The target is ribosome-binding factor A from Desulfobacterales.

Target sequence: MKSYKRSSRVQSKILSSVADLIKKKVNDPRLEMATVTGVKMSDDLHDAYIYFTVYSTGSDRKRLQDEAMEGFDSASGFIRKLLAKQLGVRYMPKIRFIHDI

Starting binder: SIDKLAEMFVEVFRAMLKHGALTEDLLIDLFDRTLKKISKDEAVELLKRVVKKVAERLEFSEDEKETIKRVYEKLAEKYGIDEVLEVVRKNLQ

Predicted complex (target, then binder):
Amino acid sequence: MKSYKRSSRVQSKILSSVADLIKKKVNDPRLEMATVTGVKMSDDLHDAYIYFTVYSTGSDRKRLQDEAMEGFDSASGFIRKLLAKQLGVRYMPKIRFIHDI
Amino acid sequence: SIDKLAEMFVEVFRAMLKHGALTEDLLIDLFDRTLKKISKDEAVELLKRVVKKVAERLEFSEDEKETIKRVYEKLAEKYGIDEVLEVVRKNLQ
Repeated sequence: MKSYKRSSRVQSKILSSVADLIKKKVNDPRLEMATVTGVKMSDDLHDAYIYFTVYSTGSDRKRLQDEAMEGFDSASGFIRKLLAKQLGVRYMPKIRFIHDI
Repeated sequence: SIDKLAEMFVEVFRAMLKHGALTEDLLIDLFDRTLKKISKDEAVELLKRVVKKVAERLEFSEDEKETIKRVYEKLAEKYGIDEVLEVVRKNLQ
């Protein structure tokens, strides 16, 4: 069996879960205008990079971007905990939020 | 400013494509947050502009085209705007 797609499967699970968790479980107004655009796992599955962008057409996009990053940083431990529970993994990767342009 | 909204949606589509994350759940969540706040006529205009722009500017696999079509079908049913379906079919053959 070819296993080179293992990180892809974990990426897909995190991707499907994280947007829902942010919407339903993370009650932080700084994240209301953020949308997840991707997840990438390191090859050793120790790190997960969660990409996001802020949805805004106004002149306040930079401010919302900074606020979203602060919100993600504040909630990262909580988000990691919830993801670990949903994935049922023994060792949850570190998560890092990256603004996507 | 429906056109500015459409431009922002194109950039989100581009980012999702870059990461292989053009999924039904993410697209519905993206659209719902906007469509809840605008009129039916504005929603039709936005969805038409988005599909025309993404079809013109981005390349999709067959699976990604099917995902977009399913998203538009669900949004059309949810918001009562079936007239967008012809535009998606025409542009994402």

All structures and binding changes here are computer predictions, not laboratory measurements.

What happens when the binder changes Met8 to Gln, Asp29 to Asn and Thr34 to Ile? On the target, Met8 rests against Tyr55 and Thr57, Asp29 pairs with Lys23, and Thr34 hydrogen-bonds to Tyr55. Computed binding goes up, and this design becomes the parent for the next round. Gln8 bonds to the target's Ser56 backbone, Asn29 to its Ala19 backbone, and Ile34 lies against its Tyr55, while binder Asp32 takes over the Lys23 salt bridge. No single change can be credited.

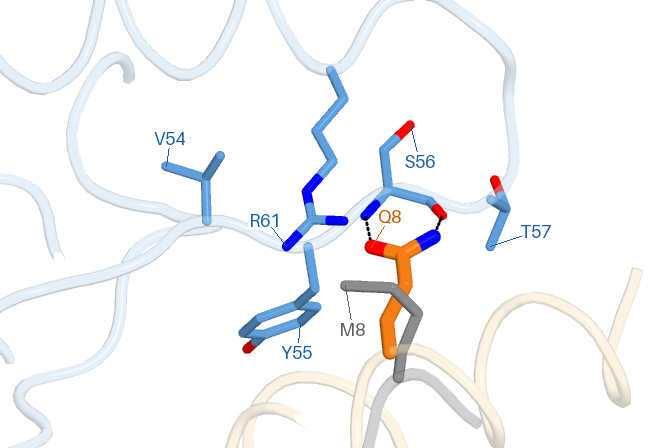
Met8 to Gln near target Tyr55, Ser56 and Thr57, with the old side chain gray, the new one orange and target residues blue. Only one of the repeated predictions is pictured each time, with dashes for its possible hydrogen bonds; the text goes by what most predictions agree on, which may be fewer bonds.

What about binder Arg33 to Gln, where the arginine bonds to the backbone of target Leu31 and Glu32? The result is a predicted gain, and it is kept. Gln33 hydrogen-bonds to target Tyr55, which a shorter, neutral side chain may be better placed to reach.

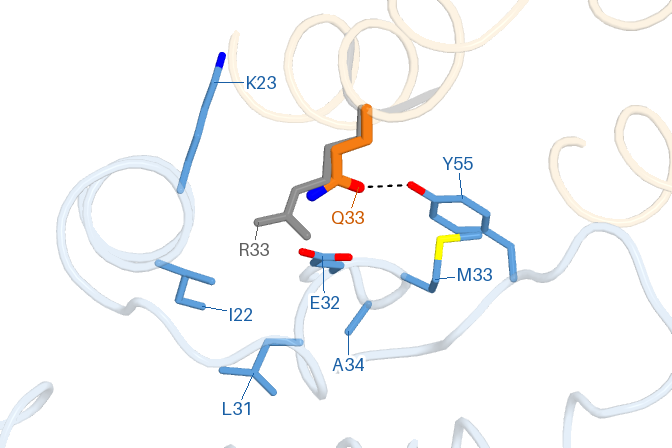
Arg33 to Gln near target Leu31, Glu32 and Tyr55.

How does binder Gln8 to Glu fare, given that Gln8 touches target Tyr55 and bonds to the Ser56 backbone? It is predicted to be beneficial and joins the parent. Glu8 keeps those contacts and adds a salt bridge to target Arg61, the likely source of the gain.

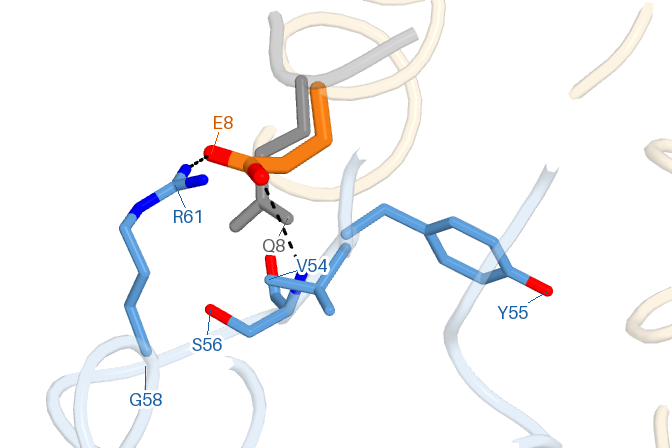
Gln8 to Glu near target Tyr55, Ser56 and Arg61.

What follows from binder Glu8 to Arg, Ala21 to Thr, Asp25 to Glu and Ile34 to Thr? On the target, Glu8 pairs with Arg61, Ala21 touches Leu15, Asp25 grazes Ser16, and Ile34 meets Met33 and Tyr55. A large predicted loss leaves the parent in place. Despite new hydrogen bonds, Arg8 brings positive charge close to target Arg61, and Thr34 only brushes target Tyr55. Both may contribute.

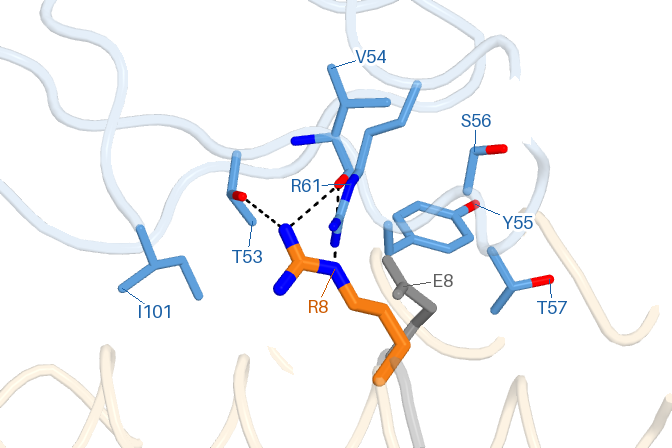
Glu8 to Arg near target Thr53, Val54 and Arg61.

Suppose the binder changes Glu11 to Leu, Glu24 to Asp and Asn29 to Lys, of which only Asn29 has a steady target contact, with Ala19? Computed binding falls sharply, so the parent stays. Lys29 reaches target Ala19 and Asp20, but binder Leu5, Leu26 and Leu30 lose contacts, perhaps reflecting a shift in how the helices sit.

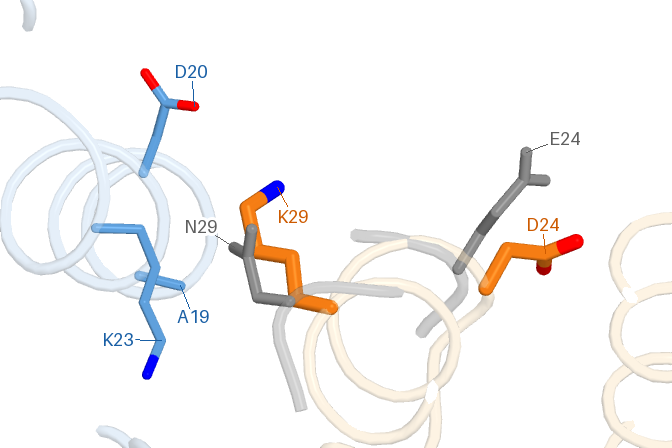
Asn29 to Lys and Glu24 to Asp, with target Ala19, Asp20 and Lys23.

What of binder Glu8 to Ile, Phe9 to Tyr, Asn29 to Ser and Leu30 to Phe? Asn29 touches target Ala19, and the others all meet target Tyr55. The set is predicted to be highly damaging and is dropped. The binder cannot be placed reliably, so the cause is uncertain, though isoleucine cannot make Glu8's polar side-chain bonds.

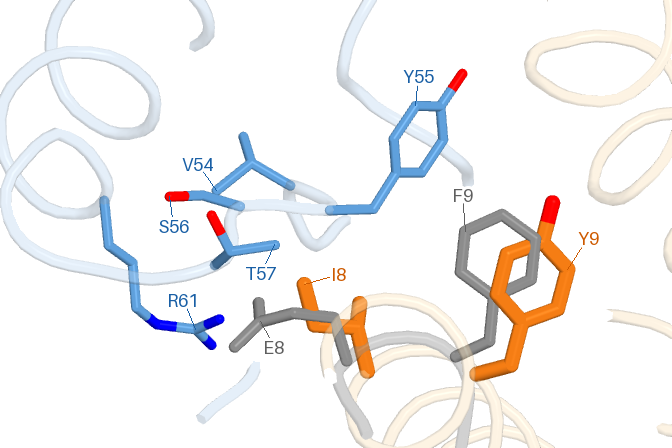
Glu8 to Ile and Phe9 to Tyr near target Tyr55, Ser56 and Arg61.

How do binder Leu5 to Ile, Glu11 to Leu, Met16 to Ile and Leu30 to Phe perform? On the target, Leu5 touches Thr57, Met16 touches Thr37, and Leu30 spans Thr35 and Tyr55; Glu11 has no steady partner. This design is expected to be a much weaker binder and is discarded. Ile5 moves to target Tyr55, Phe30 leaves it, and binder Glu8 and Gln33 lose hydrogen bonds. The altered shapes may disturb the fit around that ring.

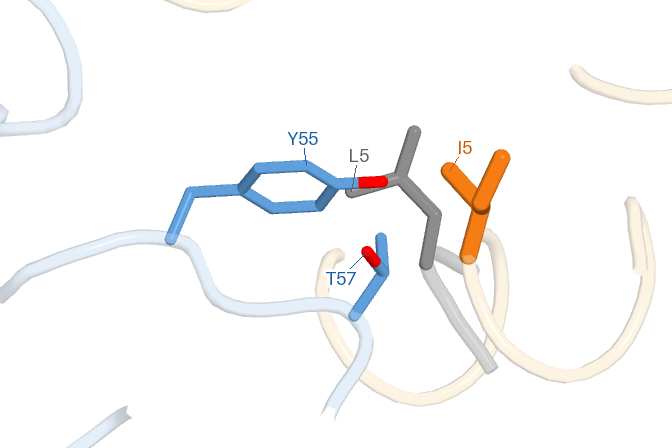
Leu5 to Ile near target Tyr55 and Thr57.

What if the binder changes Glu8 to Ile, Glu11 to Phe and Leu26 to Tyr? Glu8 bonds to target Ser56 and Arg61, Glu11 is free, and Leu26 nestles against target Leu15 and Val36. Computed binding drops steeply, and the parent stands. No trustworthy arrangement emerges, so lost polar bonds and crowding by tyrosine are only possibilities.

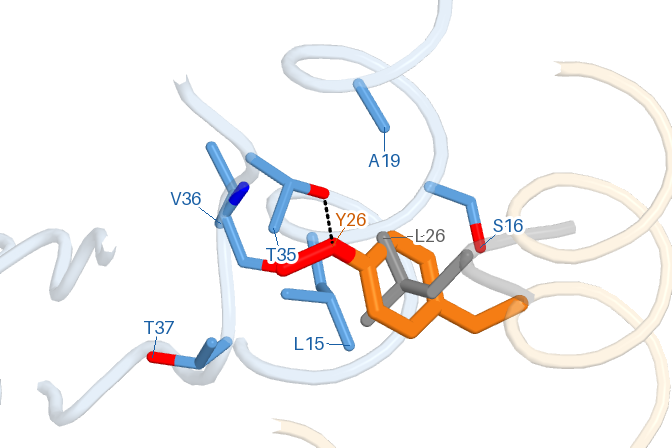
Leu26 to Tyr near target Leu15 and Val36.

How does binder Asp32 to Asn turn out, when the aspartate forms a salt bridge with target Lys23? It is predicted to be neutral and is not adopted. Asn32 hardly reaches the lysine, suggesting that this charge pair contributes little.

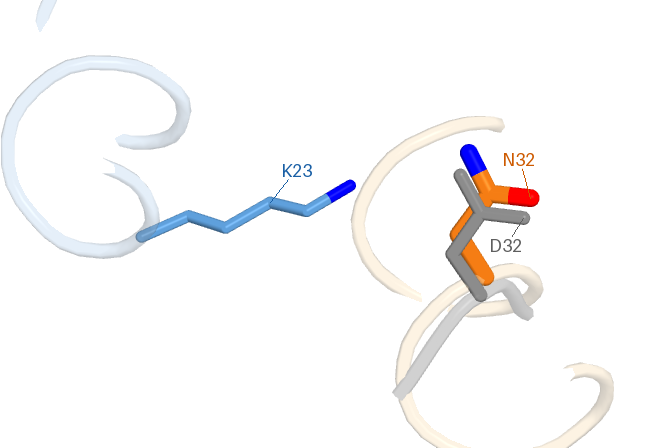
Asp32 to Asn beside target Lys23.

And binder Asn29 to Trp, replacing a small amide that rests on target Ala19? This brings a predicted loss and is set aside. Trp29 adds contact with target Ile22, Thr35 and Val36, but binder Gln33 loses its bonds to target Ala34 and Tyr55. The big ring probably displaces this neighbor.

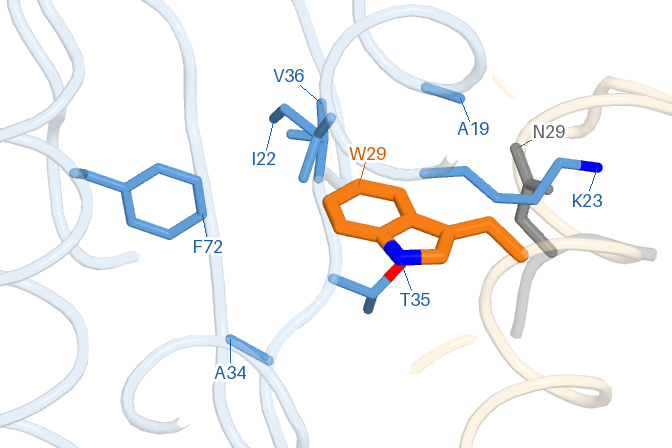
Asn29 to Trp among target Ala19, Ile22, Thr35 and Val36.

What comes of binder Glu8 to Gln, Ala15 to Ser and Asn29 to Asp, which currently meet target Arg61, Thr37 and Ala19 respectively? The combination is predicted to be strongly deleterious, and the parent remains. Ser15 bonds to target Thr37 and Asp100, and Asp29 takes target Lys23 from binder Asp32. However, the Arg61 salt bridge and Gln33's bond to the target's Glu32 backbone disappear, which may account for part of the loss.

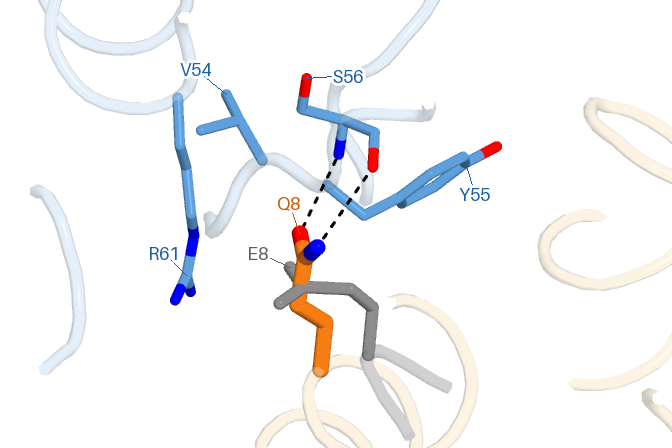
Glu8 to Gln near target Tyr55, Ser56 and Arg61.

What is the effect of binder Ser1 to Asp, Leu5 to His, Phe9 to Leu and Met16 to Leu? On the target, Ser1 skims Thr57, Leu5 leans on it, Phe9 meets Tyr55, and Met16 meets Thr37. Computed binding goes far down, and none is kept. His5 hydrogen-bonds to target Tyr55, but binder Glu8 loses its Ser56 bond, and binder Val12 and Ala21 lose contacts. The first helix may sit less snugly.

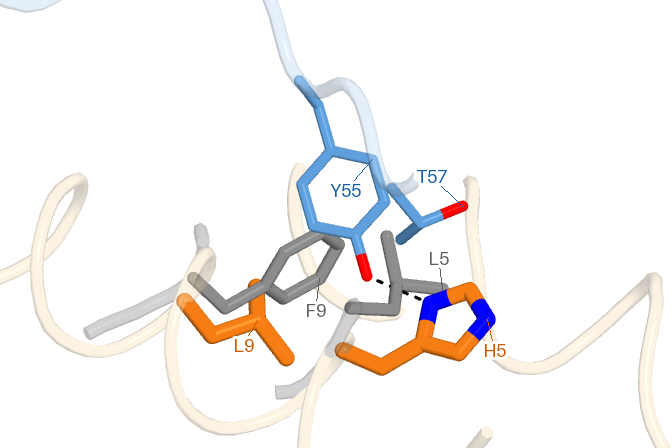
Leu5 to His and Phe9 to Leu near target Tyr55 and Thr57.

How about binder Gln33 to Leu, where the glutamine bonds to target Tyr55 and the backbone of target Glu32 and Ala34? This single change gives a large predicted loss and is rejected. Leu33 only grazes Glu32 and Ala34. Its side chain cannot hydrogen-bond, which this site appears to require.

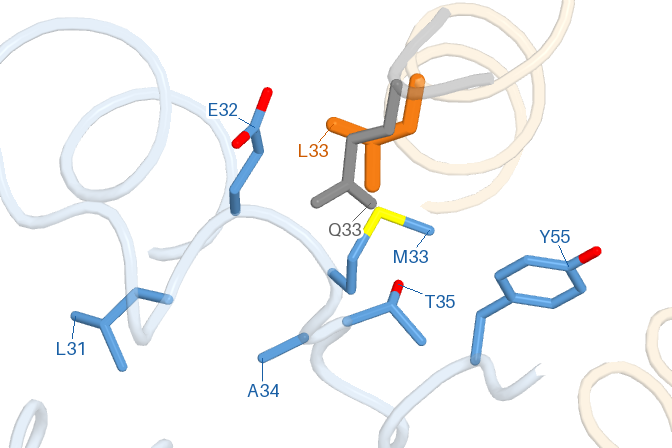
Gln33 to Leu near target Glu32, Ala34 and Tyr55.

What does binder Val12 to His do, starting from a contact with target Thr35? It is predicted to be very damaging, so valine stays. His12 also reaches target Thr53 and Tyr55, but binder Glu8 loses its bond to Ser56 and Gln33 its bond to Tyr55. A rigid, polar ring seems a poor fit here.

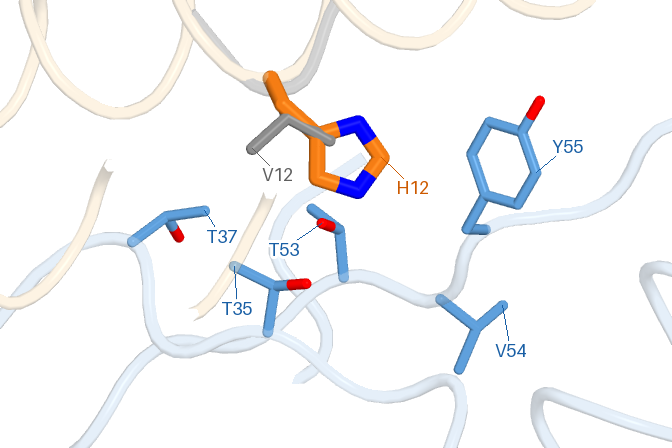
Val12 to His near target Thr35, Thr53 and Tyr55.

What results from binder Glu8 to Gln, Val12 to Ile, Lys52 to Arg and Arg70 to Glu? Glu8 pairs with target Arg61, Val12 touches target Thr35, and the other two lack steady contacts. The design is expected to be a stronger binder and becomes the parent. Ile12 spans target Thr35, Thr53 and Tyr55, Gln8 hydrogen-bonds to target Ser56 and Arg61, and binder Glu11 now supplies the Arg61 salt bridge. Arg52 and Glu70 make no steady contact. Fuller nonpolar packing with the polar bonds preserved is a plausible reason, though no change is isolated.

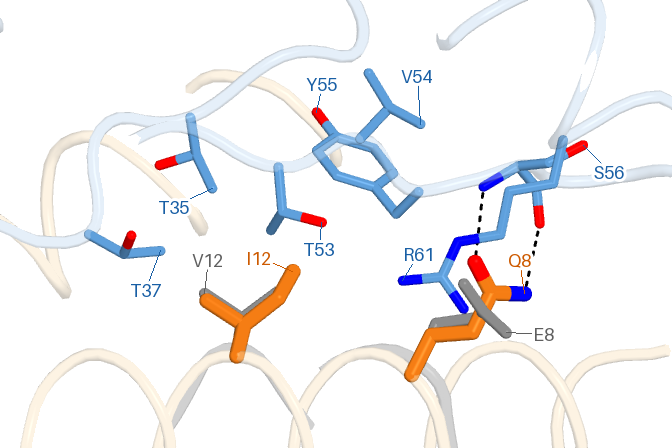
Glu8 to Gln and Val12 to Ile near target Thr35, Thr53, Tyr55 and Arg61.

What happens with binder Ala15 to Gln, where the alanine lies against target Thr37? Computed binding is essentially unchanged, and the parent is retained. Gln15 extends to target Thr53 and Asp100 and bonds to the Ile101 backbone, but binder Glu11 loses its salt bridge, so the effects may cancel.

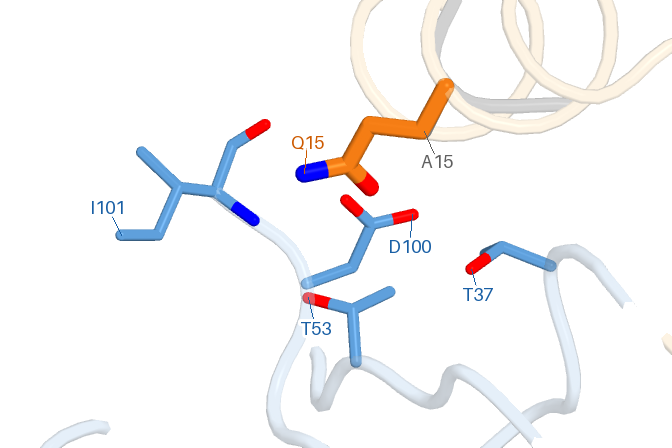
Ala15 to Gln near target Thr37, Thr53, Asp100 and Ile101.

The best design carries Gln8, Ile12, Asn29, Gln33, Ile34, Arg52 and Glu70. Its modelled interface is confident, and it is expected to bind far more strongly than the starting binder.

Final sequence: SIDKLAEQFVEIFRAMLKHGALTEDLLINLFDQILKKISKDEAVELLKRVVRKVAERLEFSEDEKETIKEVYEKLAEKYGIDEVLEVVRKNLQ

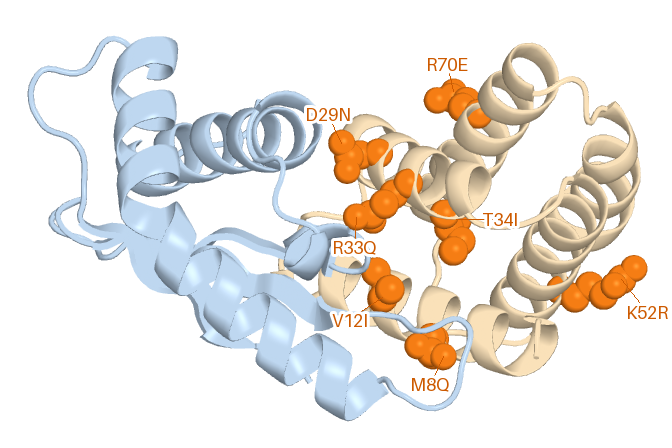
The final complex, with the target pale blue, the binder pale orange and side chains that differ from the start as orange spheres.

The predictions favor surrounding target Tyr55 with nonpolar side chains at binder positions 5, 9, 12, 30 and 34, and with Gln33, which also bonds to the target backbone. Position 8 does best with Glu or Gln facing target Ser56 and Arg61, with an acid at 8 or 11 to pair with that arginine. Binder Ala21 and Leu26 cover target Leu15, Met16 and His19 cover Thr37, and Lys18 and His19 engage Asp100, though none is tested alone. Positions 15 and 32 allow some variation.

The predictions argue against Leu33, His12 and Trp29 in the binder and, less certainly, against positive or nonpolar residues at position 8. Extra contact appears to help little when it costs the hydrogen bonds around target Tyr55.